Designing a nanobody against bacterial DinB

The starting design is a nanobody that rests all three of its CDR loops on a helical face of the bacterial damage-inducible protein DinB. All structures and effects on binding described here come from a structure prediction model, not from laboratory measurement.

Target sequence: MALGTALAGELNHEAAGTRKLLSRIPEDKLDWKPHDKSMPLGRLACHVAELPQWVKLILEQDAFNMVPGAFNRLKAATTEELLQQFDERIQEAADMLSETADERFQTKWSFVKNGVAAYELPRKIAVRQMVMNHIVHHRAQLTVYLRLLNVPVPGLYGPSADEQ

Starting nanobody sequence: EVQLVESGGGVVQPGGSLRLSCAASGFTSSPGVMYWYRQAAGIERELIARIYSTGSTNYVDSVKGRFTISRDNSENTMYLQMNSLRAEDTGLYYCAAKDRFTIFTPPKTYWGQGTLVTVSS

The predicted pose of the binder on its target:
Amino acid sequence: MALGTALAGELNHEAAGTRKLLSRIPEDKLDWKPHDKSMPLGRLACHVAELPQWVKLILEQDAFNMVPGAFNRLKAATTEELLQQFDERIQEAADMLSETADERFQTKWSFVKNGVAAYELPRKIAVRQMVMNHIVHHRAQLTVYLRLLNVPVPGLYGPSADEQ
Amino acid sequence: EVQLVESGGGVVQPGGSLRLSCAASGFTSSPGVMYWYRQAAGIERELIARIYSTGSTNYVDSVKGRFTISRDNSENTMYLQMNSLRAEDTGLYYCAAKDRFTIFTPPKTYWGQGTLVTVSS
């Protein structure tokens, strides 16, 4: 199986669980945070939803230069807006992954910050770190946010305490 | 049943323009990716442009700046605007489309029958 096909399948599979979680975000609590140093709920939810956008930036260029305004941040005030934008980003990302030959994934991609090289990775590792693992990482934080806000948590890899 | 029907091919002088259309039917929703391929006599088909459902596009170098791919998702129609045509652009132009990727169904690529473009010097 081509690597791009496997990653696209994984991304779509994980997107179903991620979508369930995002659908539970209480719209009246978007400014809530569990600690002064933590992201507010709304910002964390948008951050999770925007991560698939990195697929295009990793696959279609040799480098990405992070300067103010370079990354198209997802903004959503309602759950409907959040889910629509997430779905669009997932579909493009999965399609682009499935269109990409194995050889492209072996080549190097550079992250540059304000014109200064920060790090360089094989594209397959960049996709793994910046998209696949990153979504799961922040999504896990959202489950804790929901628990602290007394919102039922959906099962992701098995039933949750709220699904018994 | 999915069908792709190309139109707009013809004979044109070097430097001229043509606009190709591809009407897609039978899809339950917009295809995830649509493509234009071309085939010169005795040569394998080559991808020349593709467009994702989001409007993102890719071109091979030989057509960049001369050809523009676009799509109308509401009508499931794709276009190729070809400007500054050259003799080496002569060939059969095929429309292709791929279903949206899903974890349950491998994406299938559908092909049109092709429309002939002749650039005569």
């Amino acid at each position: 199986m081509a690597l791009g096909t496997a990653l696209a399948g994984e991304l779509n599979h994980e997107a179903a669980g991620t979508r369930k979680l995002l659908s539970r975000i209480p719209e009246d609590k978007l400014d809530w945070k569990p600690h002064d140093k933590s992201m507010p709920l709304g910002r964390l939810a948008c951050h999770v939803a925007e991560l698939p956008q990195w697929v295009k930036l990793i696959l279609e260029q040799d480098a990405f230069n992070m300067v103010p305004g370079a990354f198209n941040r997802l903004k959503a005030a309602t759950t409907e807006e959040l889910l629509q934008q997430f779905d669009e980003r997932i579909q493009e990302a999965a399609d682009m992954l499935s269109e990409t030959a194995d050889e492209r994934f072996q080549t190097k991609w550079s992250f540059v910050k304000n014109g200064v090289a920060a790090y360089e990775l094989p594209r397959k590792i960049a996709v793994r770190q910046m998209v696949m693992n990153h979504i799961v990482h922040h999504r896990a934080q959202l489950t804790v946010y929901l628990r602290l806000l007394n919102v039922p948590v959906p099962g992701l890899y098995g039933p949750s305490a709220d699904e018994q | 049943e999915v069908q792709l029907v190309e139109s707009g091919g013809g004979v044109v002088q070097p430097g001229g323009s043509l606009r190709l259309s591809c009407a897609a039917s039978g899809f339950t929703s917009s295809p995830g990716v649509m493509y234009w391929y071309r085939q010169a006599a005795g040569i394998e088909r080559e991808l020349i442009a593709r467009i994702y459902s989001t409007g993102s596009t890719n071109y091979v170098d030989s057509v960049k700046g001369r050809f523009t791919i676009s799509r109308d998702n509401s009508e499931n129609t794709m276009y190729l605007q070809m400007n500054s045509l050259r003799a080496e652009d002569t060939g059969l132009y095929y429309c292709a489309a791929k279903d949206r990727f899903t974890i349950f169904t491998p994406p299938k690529t559908y092909w049109g029958q092709g429309t002939l473009v002749t650039v005569s010097s």

Residues are numbered sequentially along each chain, not by an antibody scheme. The binder's Arg50 and Lys98 form salt bridges with target Glu99, Tyr35 hydrogen-bonds to it, and Val33 and Tyr52 lie against it. In CDR2, Thr54 and Ser56 hydrogen-bond to target Glu92, while Ser56 and Asn58 reach target Lys56 and Glu60, respectively. In CDR3, Arg100 meets target Gln91, and Phe101 lies against target Thr5, Ala8, Gly9 and Ser98. Each step alters the binder and is compared with the parent, the best design so far.

The first step puts valine in place of Thr54, and the predicted effect is positive. Threonine hydrogen-bonds to target Glu92; valine gives up that bond but lies against both Glu92 and Glu88. A glutamate has a nonpolar stem, and covering it may make up for the lost bond. Val54 is carried forward.

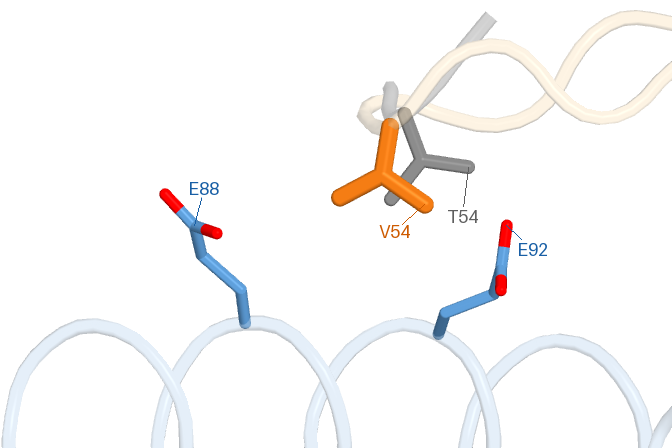
Valine (orange) in place of Thr54 (gray), with target Glu88 and Glu92 (blue). Each close-up shows one of several predicted models, with close polar atoms joined by dashes; the text follows the consensus of the predictions, so the two can differ.

Arginine in place of Lys98 is predicted to be advantageous. Lysine's salt bridge with target Glu99 goes, but the longer arginine lies along that glutamate and hydrogen-bonds to the backbone of target Ser98. Other contacts shift too: binder Tyr52 gains a hydrogen bond to Glu99, the Thr57 backbone takes over from Ser56 in bonding to target Lys56, and Asn58 now rests on target Glu60 without a bond. The benefit may come from this wider adjustment. Arg98 joins the parent.

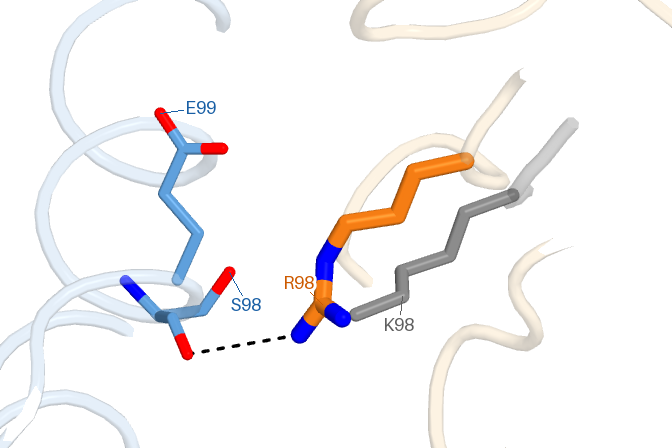
Arginine in place of Lys98, with target Ser98 and Glu99.

With leucine in place of Phe101, the design is far less likely to bind, by the model. In the parent, the ring touches target Ala8, Gly9, Asn12, Ala94 and Ser98, and its backbone hydrogen-bonds to target Asp95. The variant cannot be placed reliably. These small target residues probably offer a shallow surface that a broad ring covers better than a branched chain.

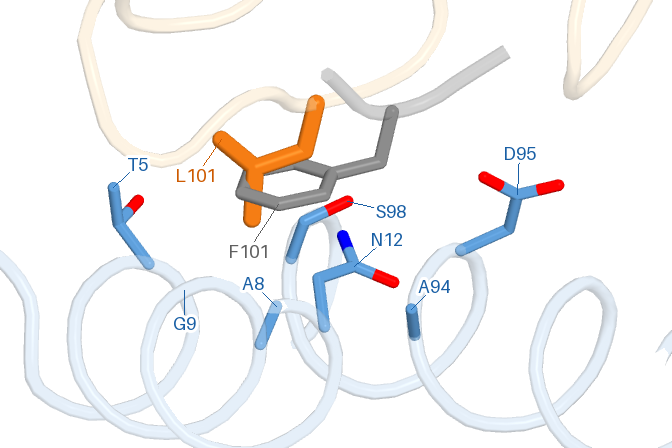
Leucine in place of Phe101, with target residues including Ala8, Gly9, Asn12, Ala94 and Ser98.

Asparagine in place of Val33, in CDR1, is predicted to be very damaging. Valine only grazes target Asp95 and Glu99, yet the variant has no dependable binding position. The contacts do not explain this, although valine may support the neighboring loops.

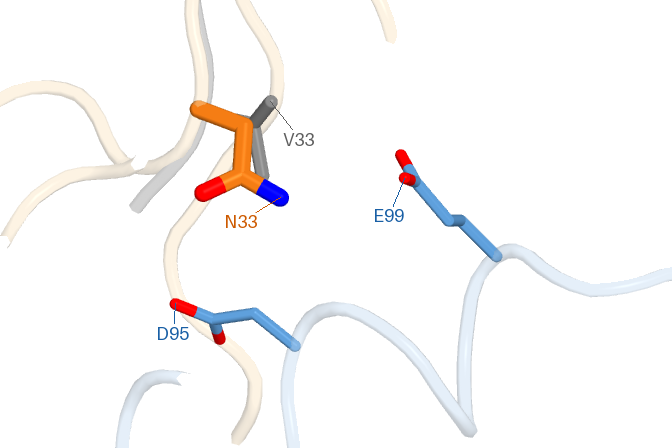
Asparagine in place of Val33, with target Asp95 and Glu99.

Next comes tyrosine in place of Arg100, with a strongly negative predicted effect. Arginine rests against target Gln91, whereas the model finds no convincing complex for tyrosine. A rigid, neutral ring may be a poor substitute for a flexible positive chain beside this acidic helix.

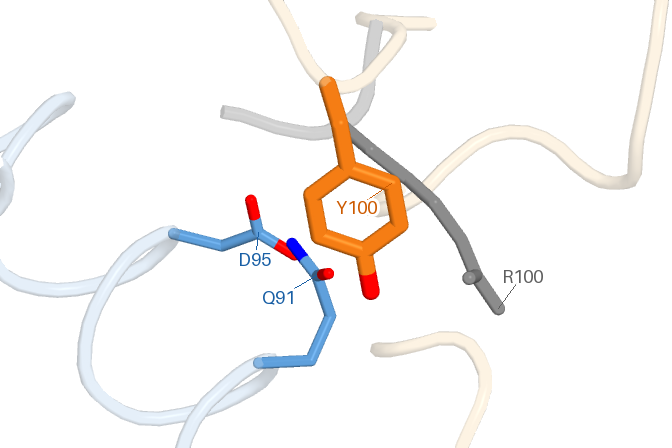
Tyrosine in place of Arg100, overlaid on the parent's pose, with target Gln91 and Asp95.

Arginine in place of Phe101 makes binding far less likely, by the model. The ring's fit around target Ala8, Gly9 and Ala94 gives way to an uncertain placement. Taken with the leucine result, this suggests that neither length nor hydrophobicity alone replaces the aromatic shape.

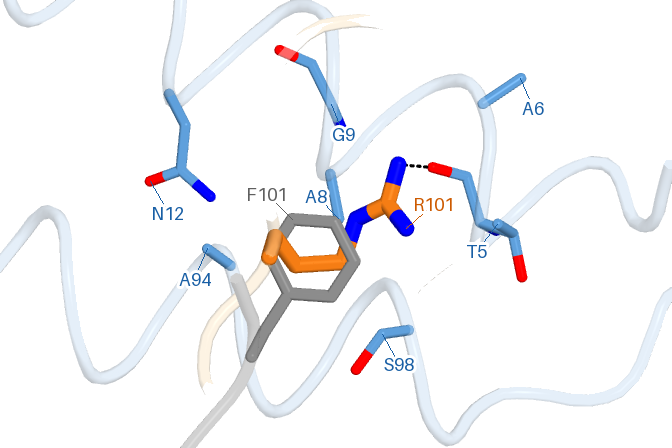
Arginine in place of Phe101, with target residues including Thr5, Ala8, Gly9, Asn12 and Ala94.

For aspartate in place of Tyr35, the predicted effect is sharply negative. Tyrosine reaches from CDR1 to hydrogen-bond with target Glu99, and the variant has no clear docking position. Aspartate is probably too short for that bond, and its charge would tend to repel the glutamate.

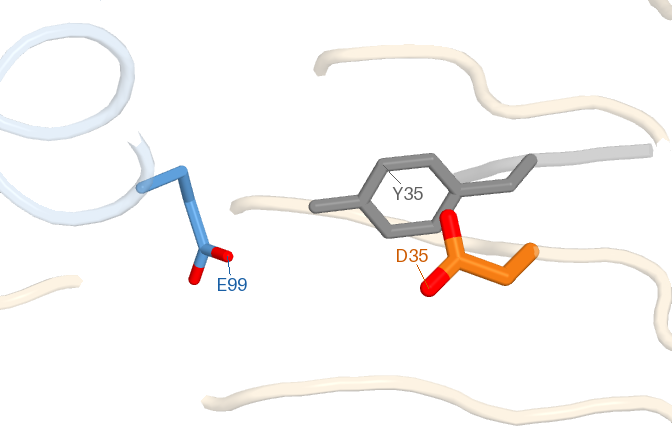
Aspartate in place of Tyr35, with target Glu99.

Threonine in place of the binder's Asp99, in CDR3, makes the design more likely to bind, by the model. Both side chains merely brush target Asp95, so direct contacts offer no explanation. Reduced charge repulsion or a change in loop shape is possible. Thr99 is kept, alongside Val54 and Arg98.

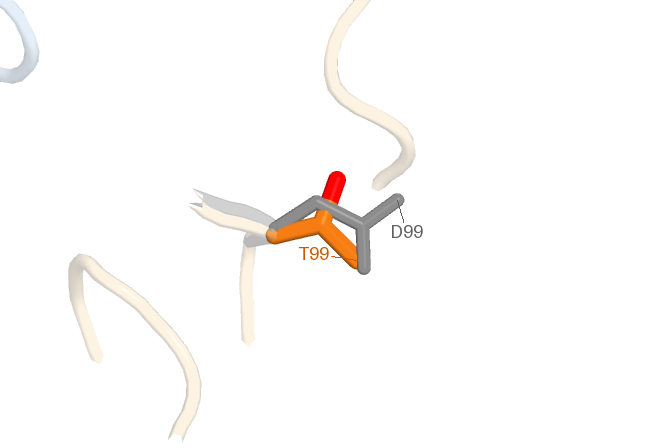
Threonine in place of binder Asp99, with no target residue near enough to draw.

The next step combines phenylalanine in place of Tyr52, threonine in place of Val54 and phenylalanine in place of Ile103, and is predicted to be highly damaging. In the parent, Tyr52 spreads over target Glu92, Asp95, Met96 and Glu99 and hydrogen-bonds to the last of these. Val54 covers target Glu88 and Glu92, and Ile103 skims target Gly9 and Asn12. No trustworthy complex emerges for the variant. Losing the tyrosine hydroxyl or adding bulk at 103 could matter, but the effects cannot be separated.

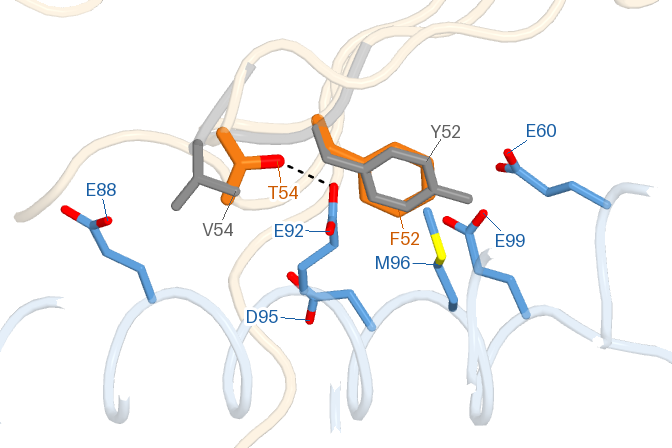
Phenylalanine in place of Tyr52 and threonine in place of Val54, with target residues including Glu88, Glu92, Met96 and Glu99.

Glutamate in place of Arg98 has a large negative predicted effect. Arginine hydrogen-bonds to both the backbone and side chain of target Ser98 and leans on target Glu99; with glutamate, the model cannot settle on a position. Reversing the charge removes hydrogen-bond donors and probably sets one carboxylate against another.

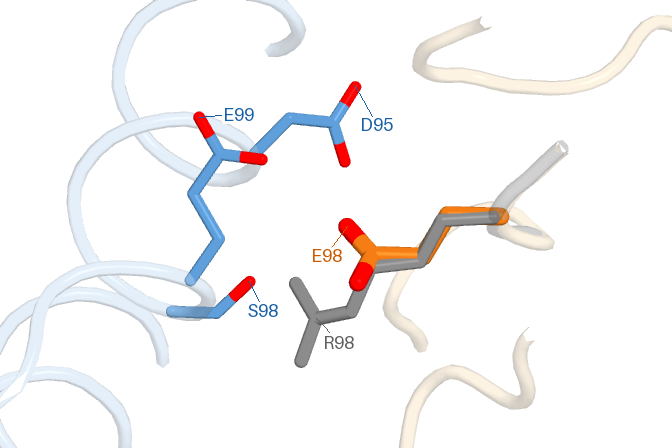
Glutamate in place of Arg98, overlaid on the parent's pose, with target Asp95, Ser98 and Glu99.

Returning to lysine in place of Arg98 leaves the design much less likely to bind, by the model. The salt bridge with target Glu99 reappears, but the bonds to target Ser98 go, as do those from binder Tyr52 to Glu99 and from binder Thr57 to target Lys56. This largely reverses the earlier rearrangement, suggesting that arginine's reach and bonding geometry matter beyond its charge. Arg98 stays.

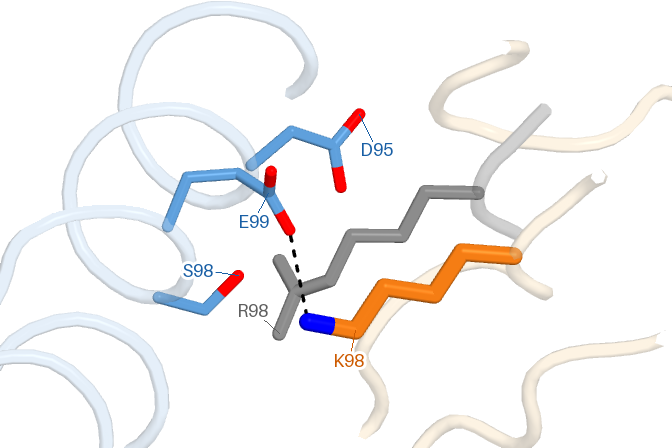
Lysine in place of Arg98, with target Asp95, Ser98 and Glu99.

Aspartate in place of Thr57, in CDR2, is predicted to be tolerated, with little change either way. The backbone hydrogen bond to target Lys56 fades to a marginal contact. Attraction between aspartate and lysine may offset the loss, or the bond may contribute little. The parent keeps Thr57.

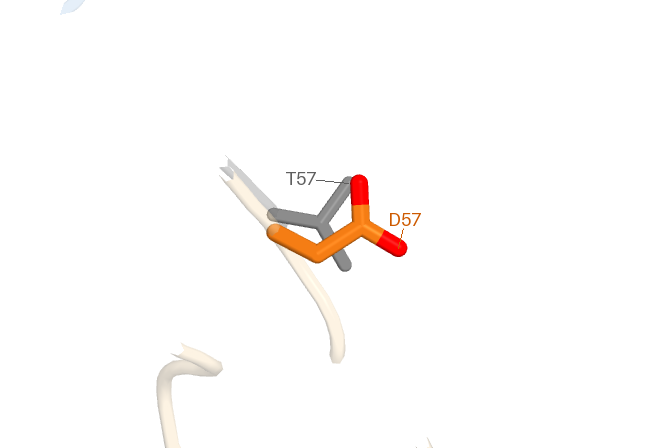
Aspartate in place of Thr57, with no target residue near enough to draw.

Isoleucine in place of Thr57, histidine in place of Arg98 and serine in place of Thr99 are together predicted to be severely damaging. The parent's residues bond to target Lys56, bond to target Ser98 and graze target Asp95, respectively, while the variant's placement is unreliable. The shorter, mostly neutral histidine is a plausible cause given the other results at 98, but this step does not isolate it.

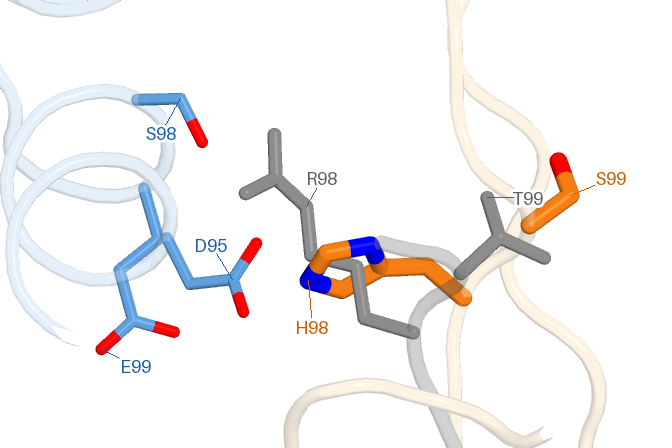
Histidine in place of Arg98 and serine in place of Thr99, overlaid on the parent's pose, with target Asp95, Ser98 and Glu99.

With serine in place of Asn58, the predicted effect is roughly neutral. Asparagine rests on target Glu60, which the shorter serine scarcely reaches, so this CDR2 contact appears to add little. The parent retains Asn58.

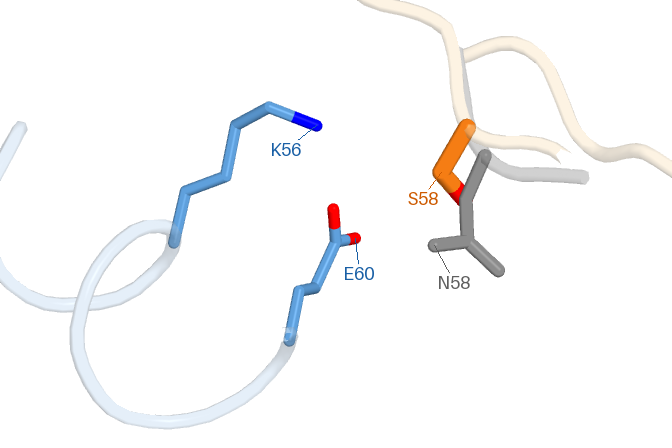
Serine in place of Asn58, with target Lys56 and Glu60.

A step with asparagine in place of Tyr35, histidine in place of Arg50 and leucine in place of Tyr52 makes binding far less likely, by the model. All three original residues hold target Glu99, the tyrosines through hydrogen bonds and the arginine through a salt bridge. The shorter replacements yield no credible complex. Dismantling this network is the likely cause, though individual contributions are unknown.

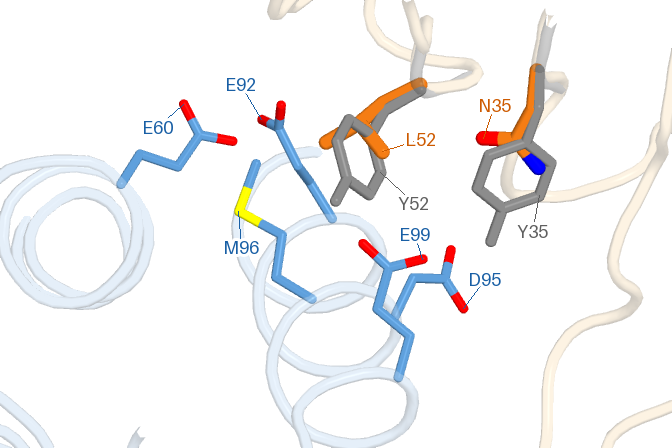
Leucine in place of Tyr52 and asparagine in place of Tyr35, overlaid on the parent's pose, with target residues including Glu92, Asp95, Met96 and Glu99.

Threonine in place of Val54, glutamate in place of Thr99 and glycine in place of Phe104 are jointly predicted to be advantageous. Thr54 keeps contact with target Glu88 and Glu92 and recovers the hydrogen bond to Glu92. The new glutamate, like the threonine before it, hardly meets target Asp95, and neither residue at 104 makes steady contact, although binder Ile103 now reaches target His13. Glycine may let CDR3 adjust, but no single substitution can take the credit, especially as valine was earlier favored over threonine at 54. The return of an acid at 99 also cautions against a simple charge explanation there. All three substitutions are kept.

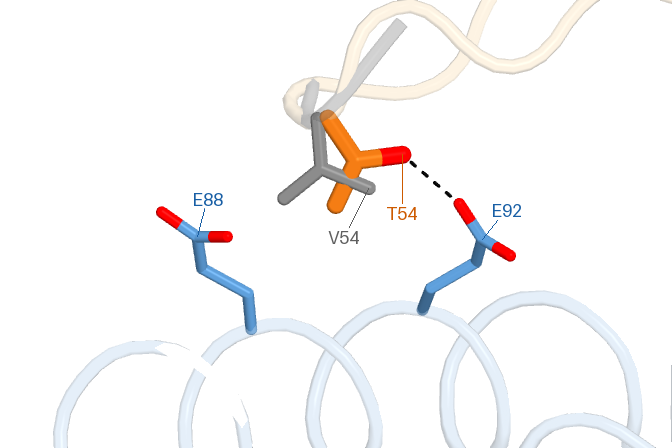
Threonine in place of Val54, with target Glu88 and Glu92.

This design is the best overall. It differs from the start by arginine in place of Lys98, glutamate in place of Asp99 and glycine in place of Phe104. By the model it is far more likely to bind than the starting design, although its interface is predicted with only moderate confidence.

Final nanobody sequence: EVQLVESGGGVVQPGGSLRLSCAASGFTSSPGVMYWYRQAAGIERELIARIYSTGSTNYVDSVKGRFTISRDNSENTMYLQMNSLRAEDTGLYYCAARERFTIGTPPKTYWGQGTLVTVSS

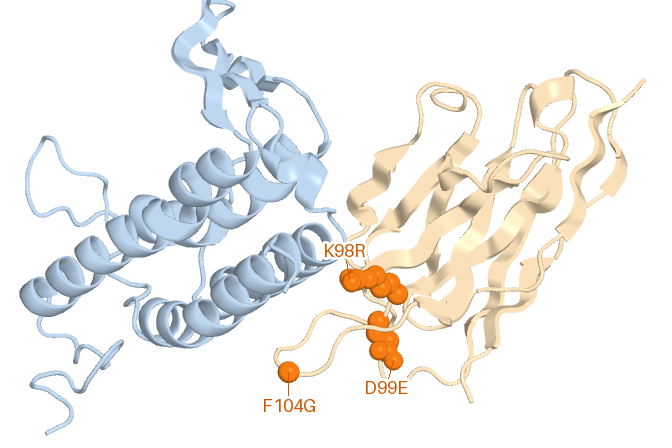
The final complex, with the target pale blue, the binder pale orange and side chains that differ from the start as orange spheres.

The predictions favor a binder that surrounds target Glu99 with long hydrogen-bond donors and positive charge, supplied by Tyr35, Arg50 and Tyr52. They favor arginine specifically at binder position 98, reaching target Ser98, and a phenylalanine ring at 101 over the small residues around target Ala8, Gly9 and Ala94. The binder's Val33 and Arg100 are worth keeping despite their modest contacts. There is more freedom at 54, where valine and threonine both appear in improved designs, and at 57, 58 and 99. The changes to avoid, by the model, are acids at 35 or 98, lysine at 98, leucine or arginine at 101, and shortening the group of side chains that holds target Glu99.